# Swapping side chains on a nanobody against an archaeal DUF59 protein

Our target was a DUF59 domain-containing protein from Archaea: MSRKKRDYAARNLARILKERTDPHGYPMNDEGIVRRLTISDEGDVKMWLKPKMAHCPCCLHDMLLLKEEIGSQRGVSSVKFKIVDIPGSEEWDAALS

Our starting nanobody, numbered sequentially along its chain, was: QVQLQESGGGLVQAGGSLRLSCAASEHLFDLLPTGWFRQAPGKEREFVAAISWSGSRTYYADSVKGRFTISRDNAKRTQYLQMSSLKPEDTAVYYCAASPSVRITTRESEYDYWGQGTQVTVSS

Co-folded model of the target and the binder:
Amino acid sequence: MSRKKRDYAARNLARILKERTDPHGYPMNDEGIVRRLTISDEGDVKMWLKPKMAHCPCCLHDMLLLKEEIGSQRGVSSVKFKIVDIPGSEEWDAALS
Amino acid sequence: QVQLQESGGGLVQAGGSLRLSCAASEHLFDLLPTGWFRQAPGKEREFVAAISWSGSRTYYADSVKGRFTISRDNAKRTQYLQMSSLKPEDTAVYYCAASPSVRITTRESEYDYWGQGTQVTVSS
């Protein structure tokens, strides 16, 4: 049962991230914004993200929209983002929690 | 429980070809780069090849470049290592692996998900 949940979550994430870019056209996949990704058996999604710019309110807003979109998907129980490899990452983490 | 399962290993003559397969049990692996490592008796496990999660980028160890081809078919949740022009030096246990780091990597420590391995033996 829990594997079905993770499998639905993974399928939906793949669809959402496939051709998605940030507001400046940088891709999510294949060495883009998404740097690491895990999904638990219970459908808990964790994504590590590196914004291309440390000070980008539109990028932060887009990540809030992405988090909501992922969270509404079948199989997803929770979504947690962790911002990596930029100065000020703690402020981003707080805004996205 | 086994999340990645290798198949296609065996005994082959030098100069021959072999295709290894790695089946994933879950769609999680559609989101991750995958690769192959190998370990010969008495040696450390070494990188062979890796492929990005979309399949658009590949990397190869110098010792196999031009002879091995990695590919993936996400619809079947399977990746492949086509091995050609095999040499006795290619004899090893071959492991399929996947990394939660979406960045493609040759570093063994970056891979969290591993198969149990399949033996490839190349005789002269």

Every structure and binding change here was predicted by computation, and none was measured.

## Ser52Asp + Ser101Arg + Asp112Thr

Ser52Asp + Ser101Arg + Asp112Thr versus the starting nanobody, our first working design: far weaker predicted binding. No reliable complex emerged. Charge may have been the trouble, since Asp112 had formed a salt bridge with target Arg36, position 101 lay near target Arg35 and Arg36, and position 52 near target Asp30.

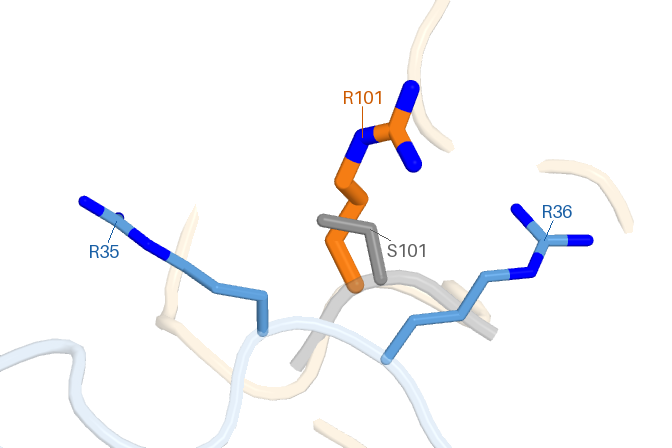
Ser101Arg beside target Arg35 and Arg36, with the old side chain gray, the new one orange and target residues blue. Here and below, any dashes link polar atoms that lie close in one sampled model; the text follows the consensus of the predictions, so the two can differ.

## Leu28Asn + Leu31Ser + Arg103Gly

Under Leu28Asn + Leu31Ser + Arg103Gly, predicted affinity fell sharply, and the nanobody could not be placed with confidence. Leu28 had rested on target Ile39, Leu31 on target Ala10, Leu13, Ala14 and Leu37, and Arg103 on target Glu31. Polar replacements probably suited the leucines' greasy patch poorly.

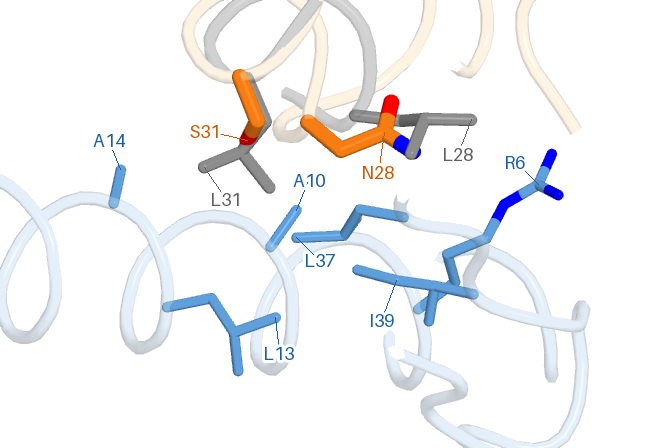
Leu31Ser and Leu28Asn, overlaid on the earlier pose, near target Leu13, Leu37 and Ile39.

## Ser54Thr

Binding after Ser54Thr improved, in the prediction. This CDR2 residue kept its hydrogen bonds to target Asp30 and now also nestled against Asn29 and Asp30. Threonine retains serine's hydroxyl and adds a methyl, which plausibly supplied the extra packing. This became the working design.

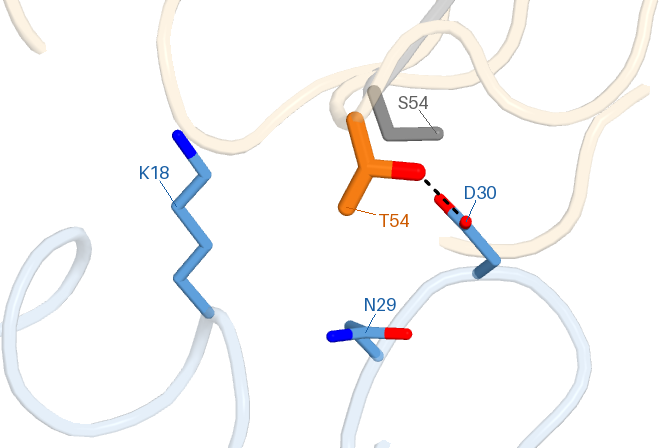
Ser54Thr with target Lys18, Asn29 and Asp30.

## Leu28Ala + Pro100Glu + Arg107Glu

With Leu28Ala + Pro100Glu + Arg107Glu, modelled binding deteriorated badly versus the working design. Glu100 gained a salt bridge to target Arg36, but Ala28 no longer reached target Ile39, and position 107 had no lasting contact either way. Lost packing or lost proline rigidity may have outweighed the new charge pair.

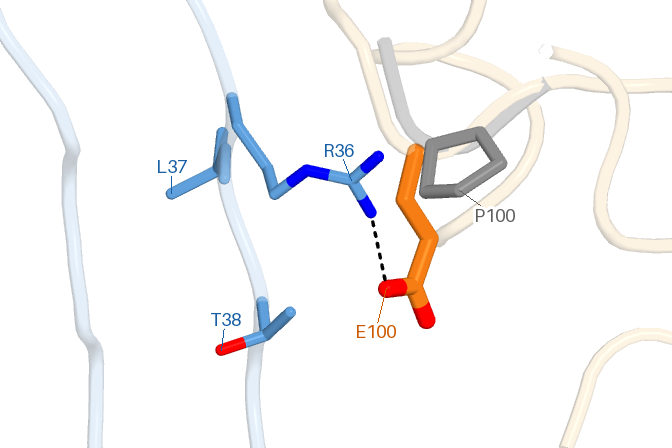
Pro100Glu beside target Arg36, Leu37 and Thr38.

## Arg103Leu

The predicted effect of Arg103Leu on binding was detrimental. Leucine still leaned on target Arg35 and removed a like-charge pairing, which sounds helpful. However, binder residues 52 to 54 lost contacts with target Asp30, suggesting that this CDR3 swap unsettled CDR2.

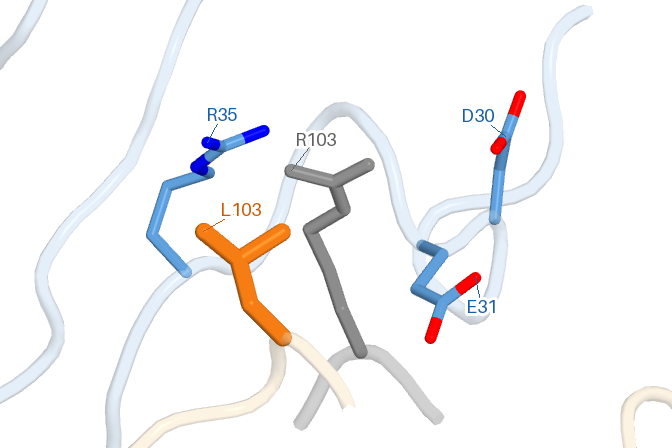
Arg103Leu with target Asp30, Glu31 and Arg35.

## Trp53Ser + Thr54Glu + Ser101Asn

Trp53Ser + Thr54Glu + Ser101Asn versus the working design: stronger computed binding. Ser53 gave up tryptophan's packing on target Ala14 and Leu17 but hydrogen-bonded to target Asn29 and Asp30. Glu54 reached the target's Lys18 and Glu19 backbone, despite the like charge of Asp30 nearby. Asn101 hydrogen-bonded to target Arg36, where serine had only grazed Arg35. No swap could be credited alone, and all three were carried forward.

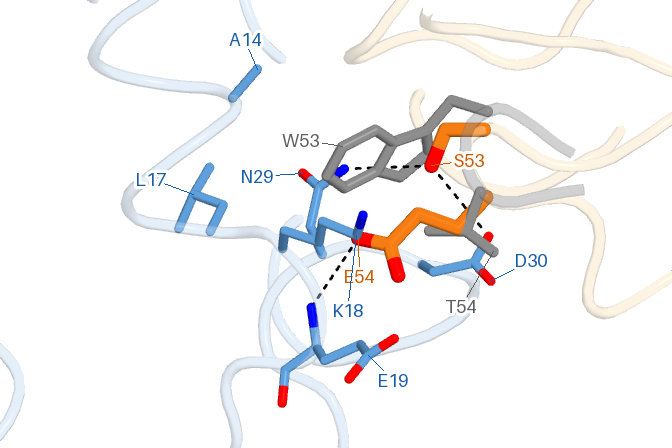
Trp53Ser and Thr54Glu among target Leu17, Lys18, Glu19, Asn29 and Asp30.

## Glu26Trp + Pro100Gln + Val102Ile

Under Glu26Trp + Pro100Gln + Val102Ile, expected affinity dropped steeply, leaving no trustworthy pose. Glu26 had formed a salt bridge with target Arg6, which tryptophan cannot do. Pro100 and Val102 had made backbone hydrogen bonds to the target strand at Leu37 and Arg35, a pairing that may also have suffered.

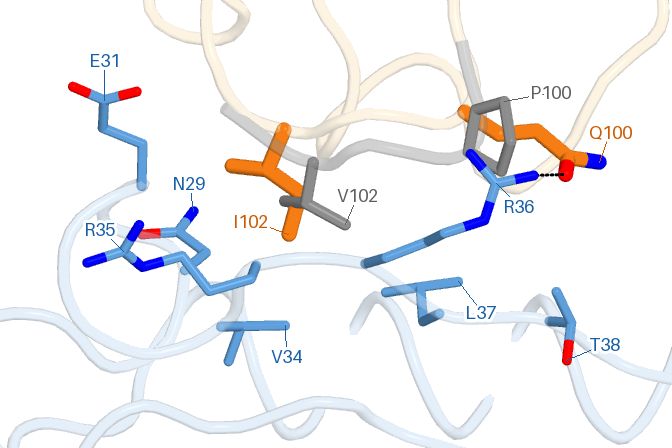
Val102Ile and Pro100Gln along target Val34 to Thr38.

## Leu28Ile + Ser52Ala + Ile104Arg

Binding after Leu28Ile + Ser52Ala + Ile104Arg was greatly reduced, as modelled. Ile28 still met target Ile39, but Ala52 lost serine's hydrogen bond to target Asp30, and positions 52 and 104 both let go of target Glu31. A looser hold on that acidic loop seemed the likeliest cause.

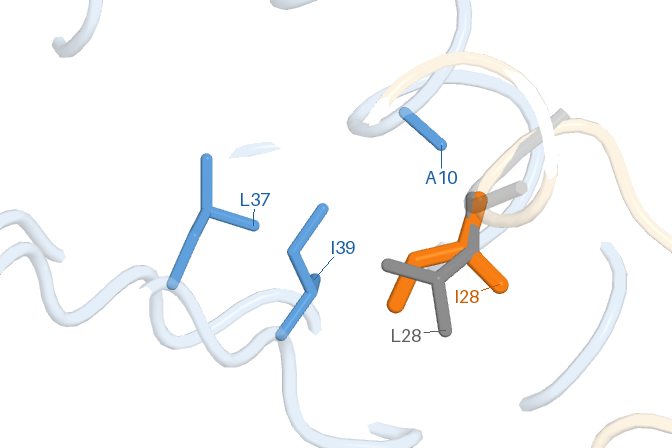
Leu28Ile with target Ala10, Leu37 and Ile39.

## Val102Arg

With Val102Arg, predicted binding improved over the working design. The backbone bond to target Arg35 survived, and arginine traded some of valine's packing for hydrogen bonds to target Asn29 and the backbones of Asn29 and Val34. Its long, donor-rich side chain apparently satisfied polar groups that valine could only cover. The swap joined the working design.

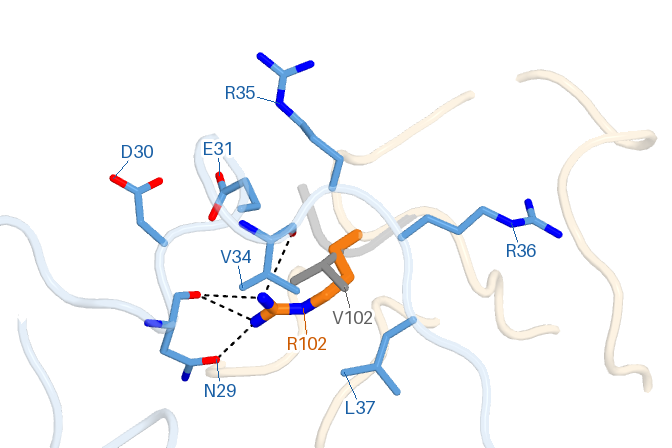
Val102Arg among target Asn29, Val34 and Arg35.

## Arg102Ala

The computed effect of Arg102Ala on binding was severely detrimental. Alanine kept the backbone bond and still touched target Val34 and Arg35, but arginine's hydrogen bonds to Asn29 and Val34 vanished. Strand pairing alone, it seemed, could not replace a substantial side chain here.

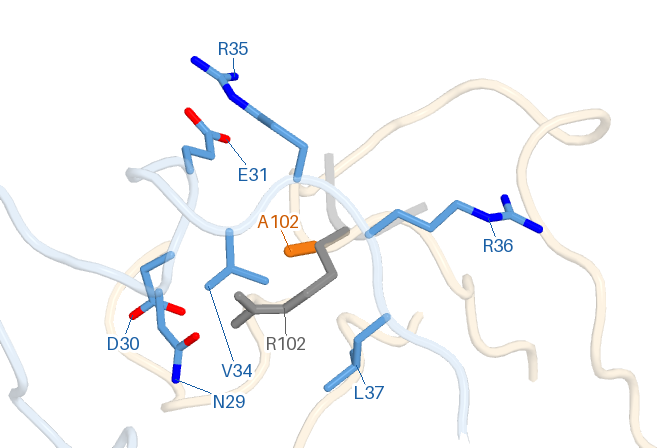
Arg102Ala among target Asn29, Val34 and Arg35.

## Leu28Tyr

Leu28Tyr versus the working design: equivalent predicted binding. The ring kept contact with target Ile39 and spread to Arg6 and Thr38, while the binder's His27 lost a hydrogen bond to target Asp7. There appeared to be room for bulk but no net reward, so leucine stayed.

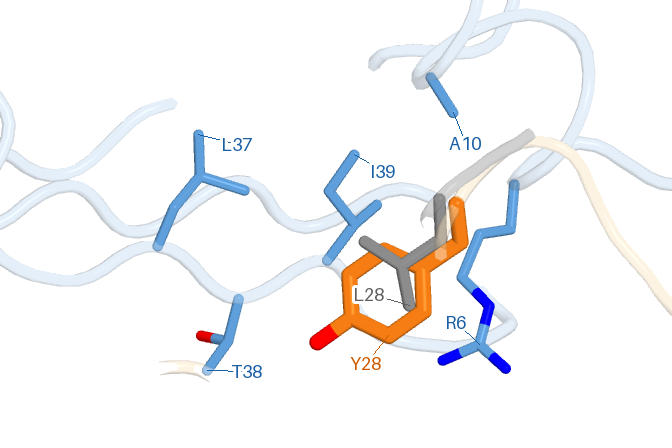
Leu28Tyr with target Arg6, Thr38 and Ile39.

## Leu31Asn

Under Leu31Asn, modelled affinity went far down. Asparagine still touched target Ala14 and Leu37 but lost Leu13, and the binder's His27 and Asn101 each shed hydrogen bonding. Burying an amide against this nonpolar surface probably cost it water without offering a partner in return.

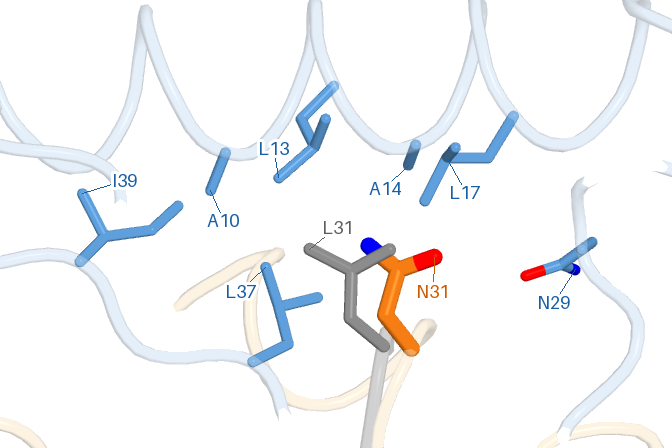
Leu31Asn facing target Leu13, Ala14 and Leu37.

## Arg57Asp

Binding after Arg57Asp was essentially unchanged, by prediction. A salt bridge with target Glu31 became a like-charge pairing, so the contacts did not explain the result. Perhaps water screened these charges. The working design kept arginine.

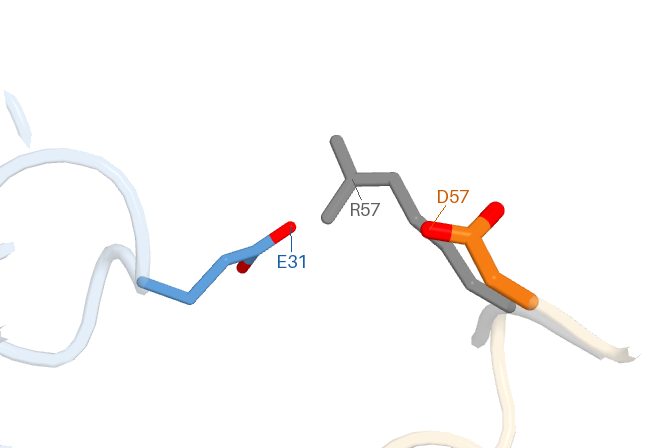
Arg57Asp beside target Glu31.

## Pro100Thr

With Pro100Thr, computed binding held steady versus the working design. Threonine preserved the backbone bond to target Leu37 and touched Thr38. Target Arg36 gained the binder's Thr100 and Glu110 as polar partners but lost Asn101, and binder His27 lost a hydrogen bond. The exchange looked even, and proline remained.

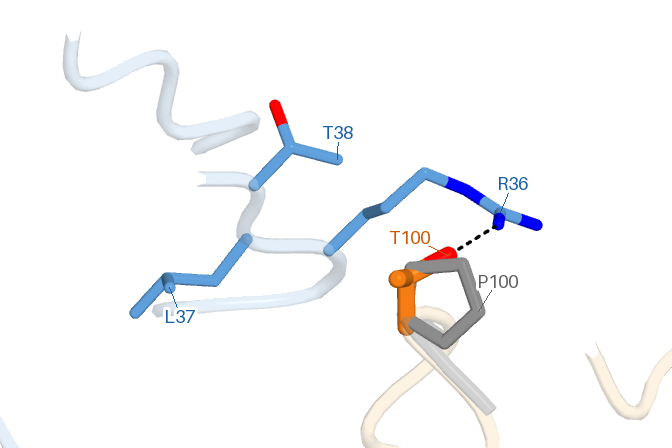
Pro100Thr along target Arg36, Leu37 and Thr38.

## Leu31Glu + Arg102Ile + Asp112Glu

The predicted effect of Leu31Glu + Arg102Ile + Asp112Glu was highly detrimental, with no dependable complex. In the earlier pose, binder position 31 would have pushed a charge into the hydrophobic patch, and Ile102 could not have supplied arginine's side-chain hydrogen bonds. Whether Glu112 could still pair with target Arg36 was unresolved.

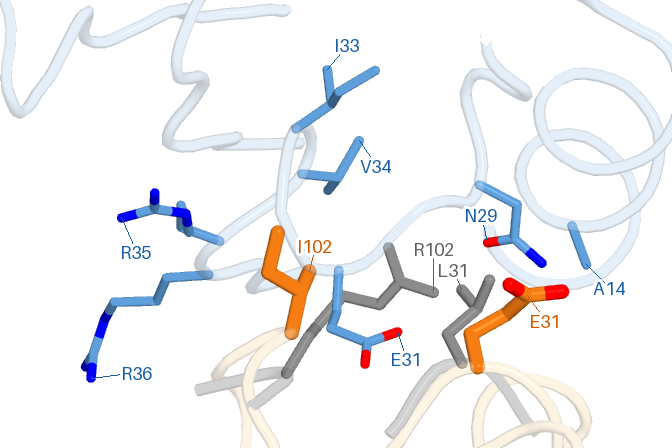
Arg102Ile and Leu31Glu, overlaid on the earlier pose, near target Ala14, Asn29 and Val34.

## Pro100Tyr + Arg102Tyr + Arg103Ile

Pro100Tyr + Arg102Tyr + Arg103Ile versus the working design: much weaker expected binding. No convincing pose was found. This CDR3 stretch had lain along target Val34 to Leu37, so bulky rings may have crowded the strand pairing while the arginines' contacts were removed.

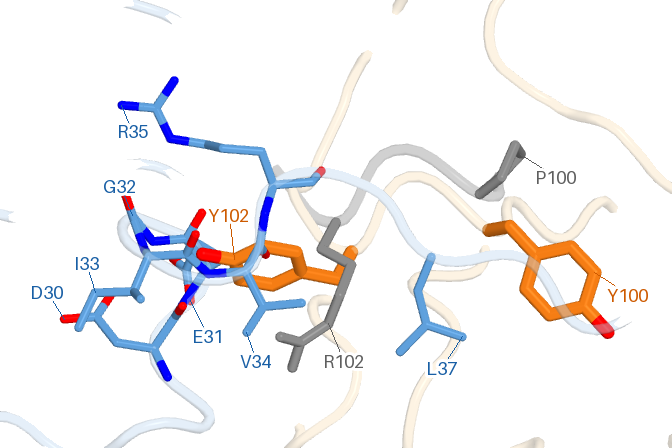
Arg102Tyr and Pro100Tyr, overlaid on the earlier pose, near target Val34, Arg35 and Leu37.

## Leu31Phe

Under Leu31Phe, predicted affinity went down. Phenylalanine met target Leu13, Ala14 and Leu37 just as leucine had, so the contacts offered no clear reason. The loss was milder than with asparagine, suggesting that hydrophobicity mattered most but that a flat ring fitted less well than leucine.

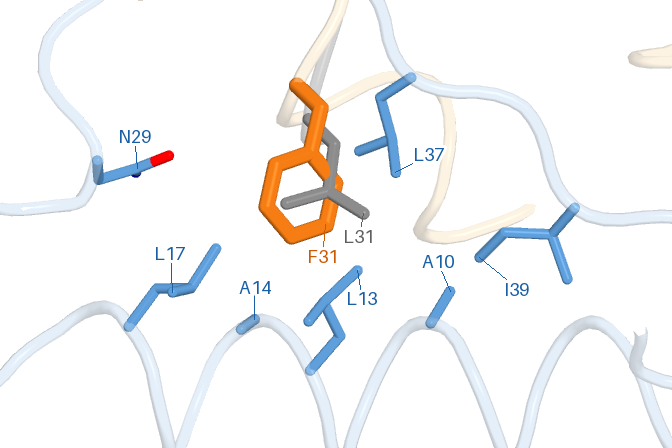
Leu31Phe facing target Leu13, Ala14 and Leu37.

## Leu32Ala

Binding after Leu32Ala was sharply reduced, as computed. Leu32 had only brushed target Leu37, alanine made no lasting contact, and binder His27 lost a hydrogen bond to target Asp7. That hardly explained so large a drop, and leucine may instead have braced CDR1 from within.

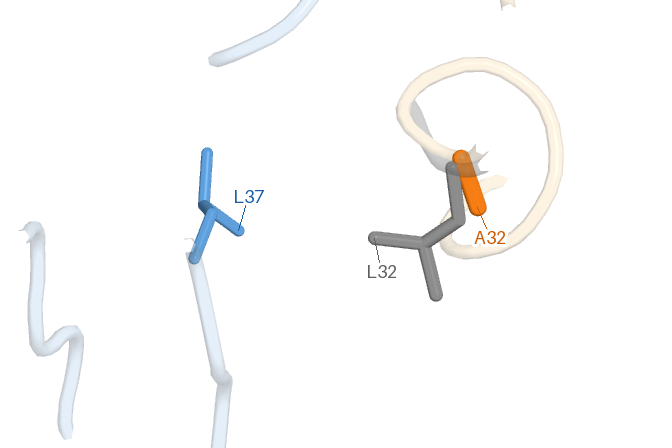
Leu32Ala near target Leu37.

## Trp53Ser + Ser54Glu + Ser101Asn + Val102Arg

The best design overall carried these four swaps relative to the start, with far better predicted binding and a confidently modelled interface. Its sequence was: QVQLQESGGGLVQAGGSLRLSCAASEHLFDLLPTGWFRQAPGKEREFVAAISSEGSRTYYADSVKGRFTISRDNAKRTQYLQMSSLKPEDTAVYYCAASPNRRITTRESEYDYWGQGTQVTVSS

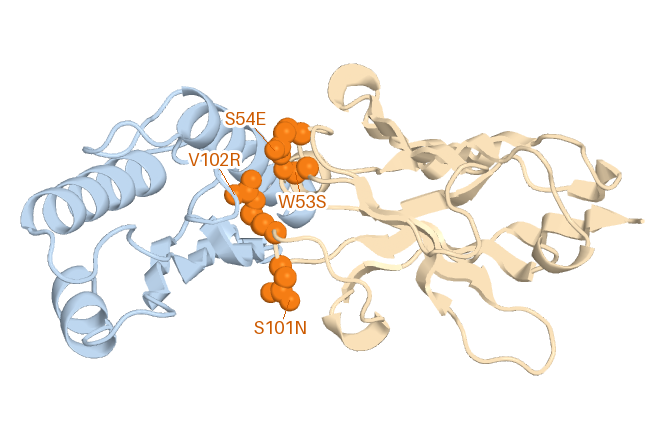
The whole final complex, with the target pale blue, the binder pale orange and side chains changed from the start as orange spheres.

So what did this target want? In CDR1, the predictions favored leucine at 31 against target Leu13, Ala14 and Leu37, a sizeable side chain such as leucine or tyrosine at 28 over target Ile39, and Leu32 as likely support. In CDR3, they favored backbone pairing from positions 100 and 102 to the target strand, with proline or threonine at 100, a hydrogen-bonding arginine at 102, and arginine over leucine at 103.

Around that core, the polar Ser53, Glu54 and Asn101 were favored as a group. The binder's acidic Glu26 and Asp112 paired with target Arg6 and Arg36, though neither was tested alone, while the salt bridge from position 57 appeared dispensable. The predictions argued against polar or aromatic residues at 31, against shrinking 32 or 102 to alanine, and against rebuilding the strand-binding stretch of CDR3 with bulky hydrophobic side chains.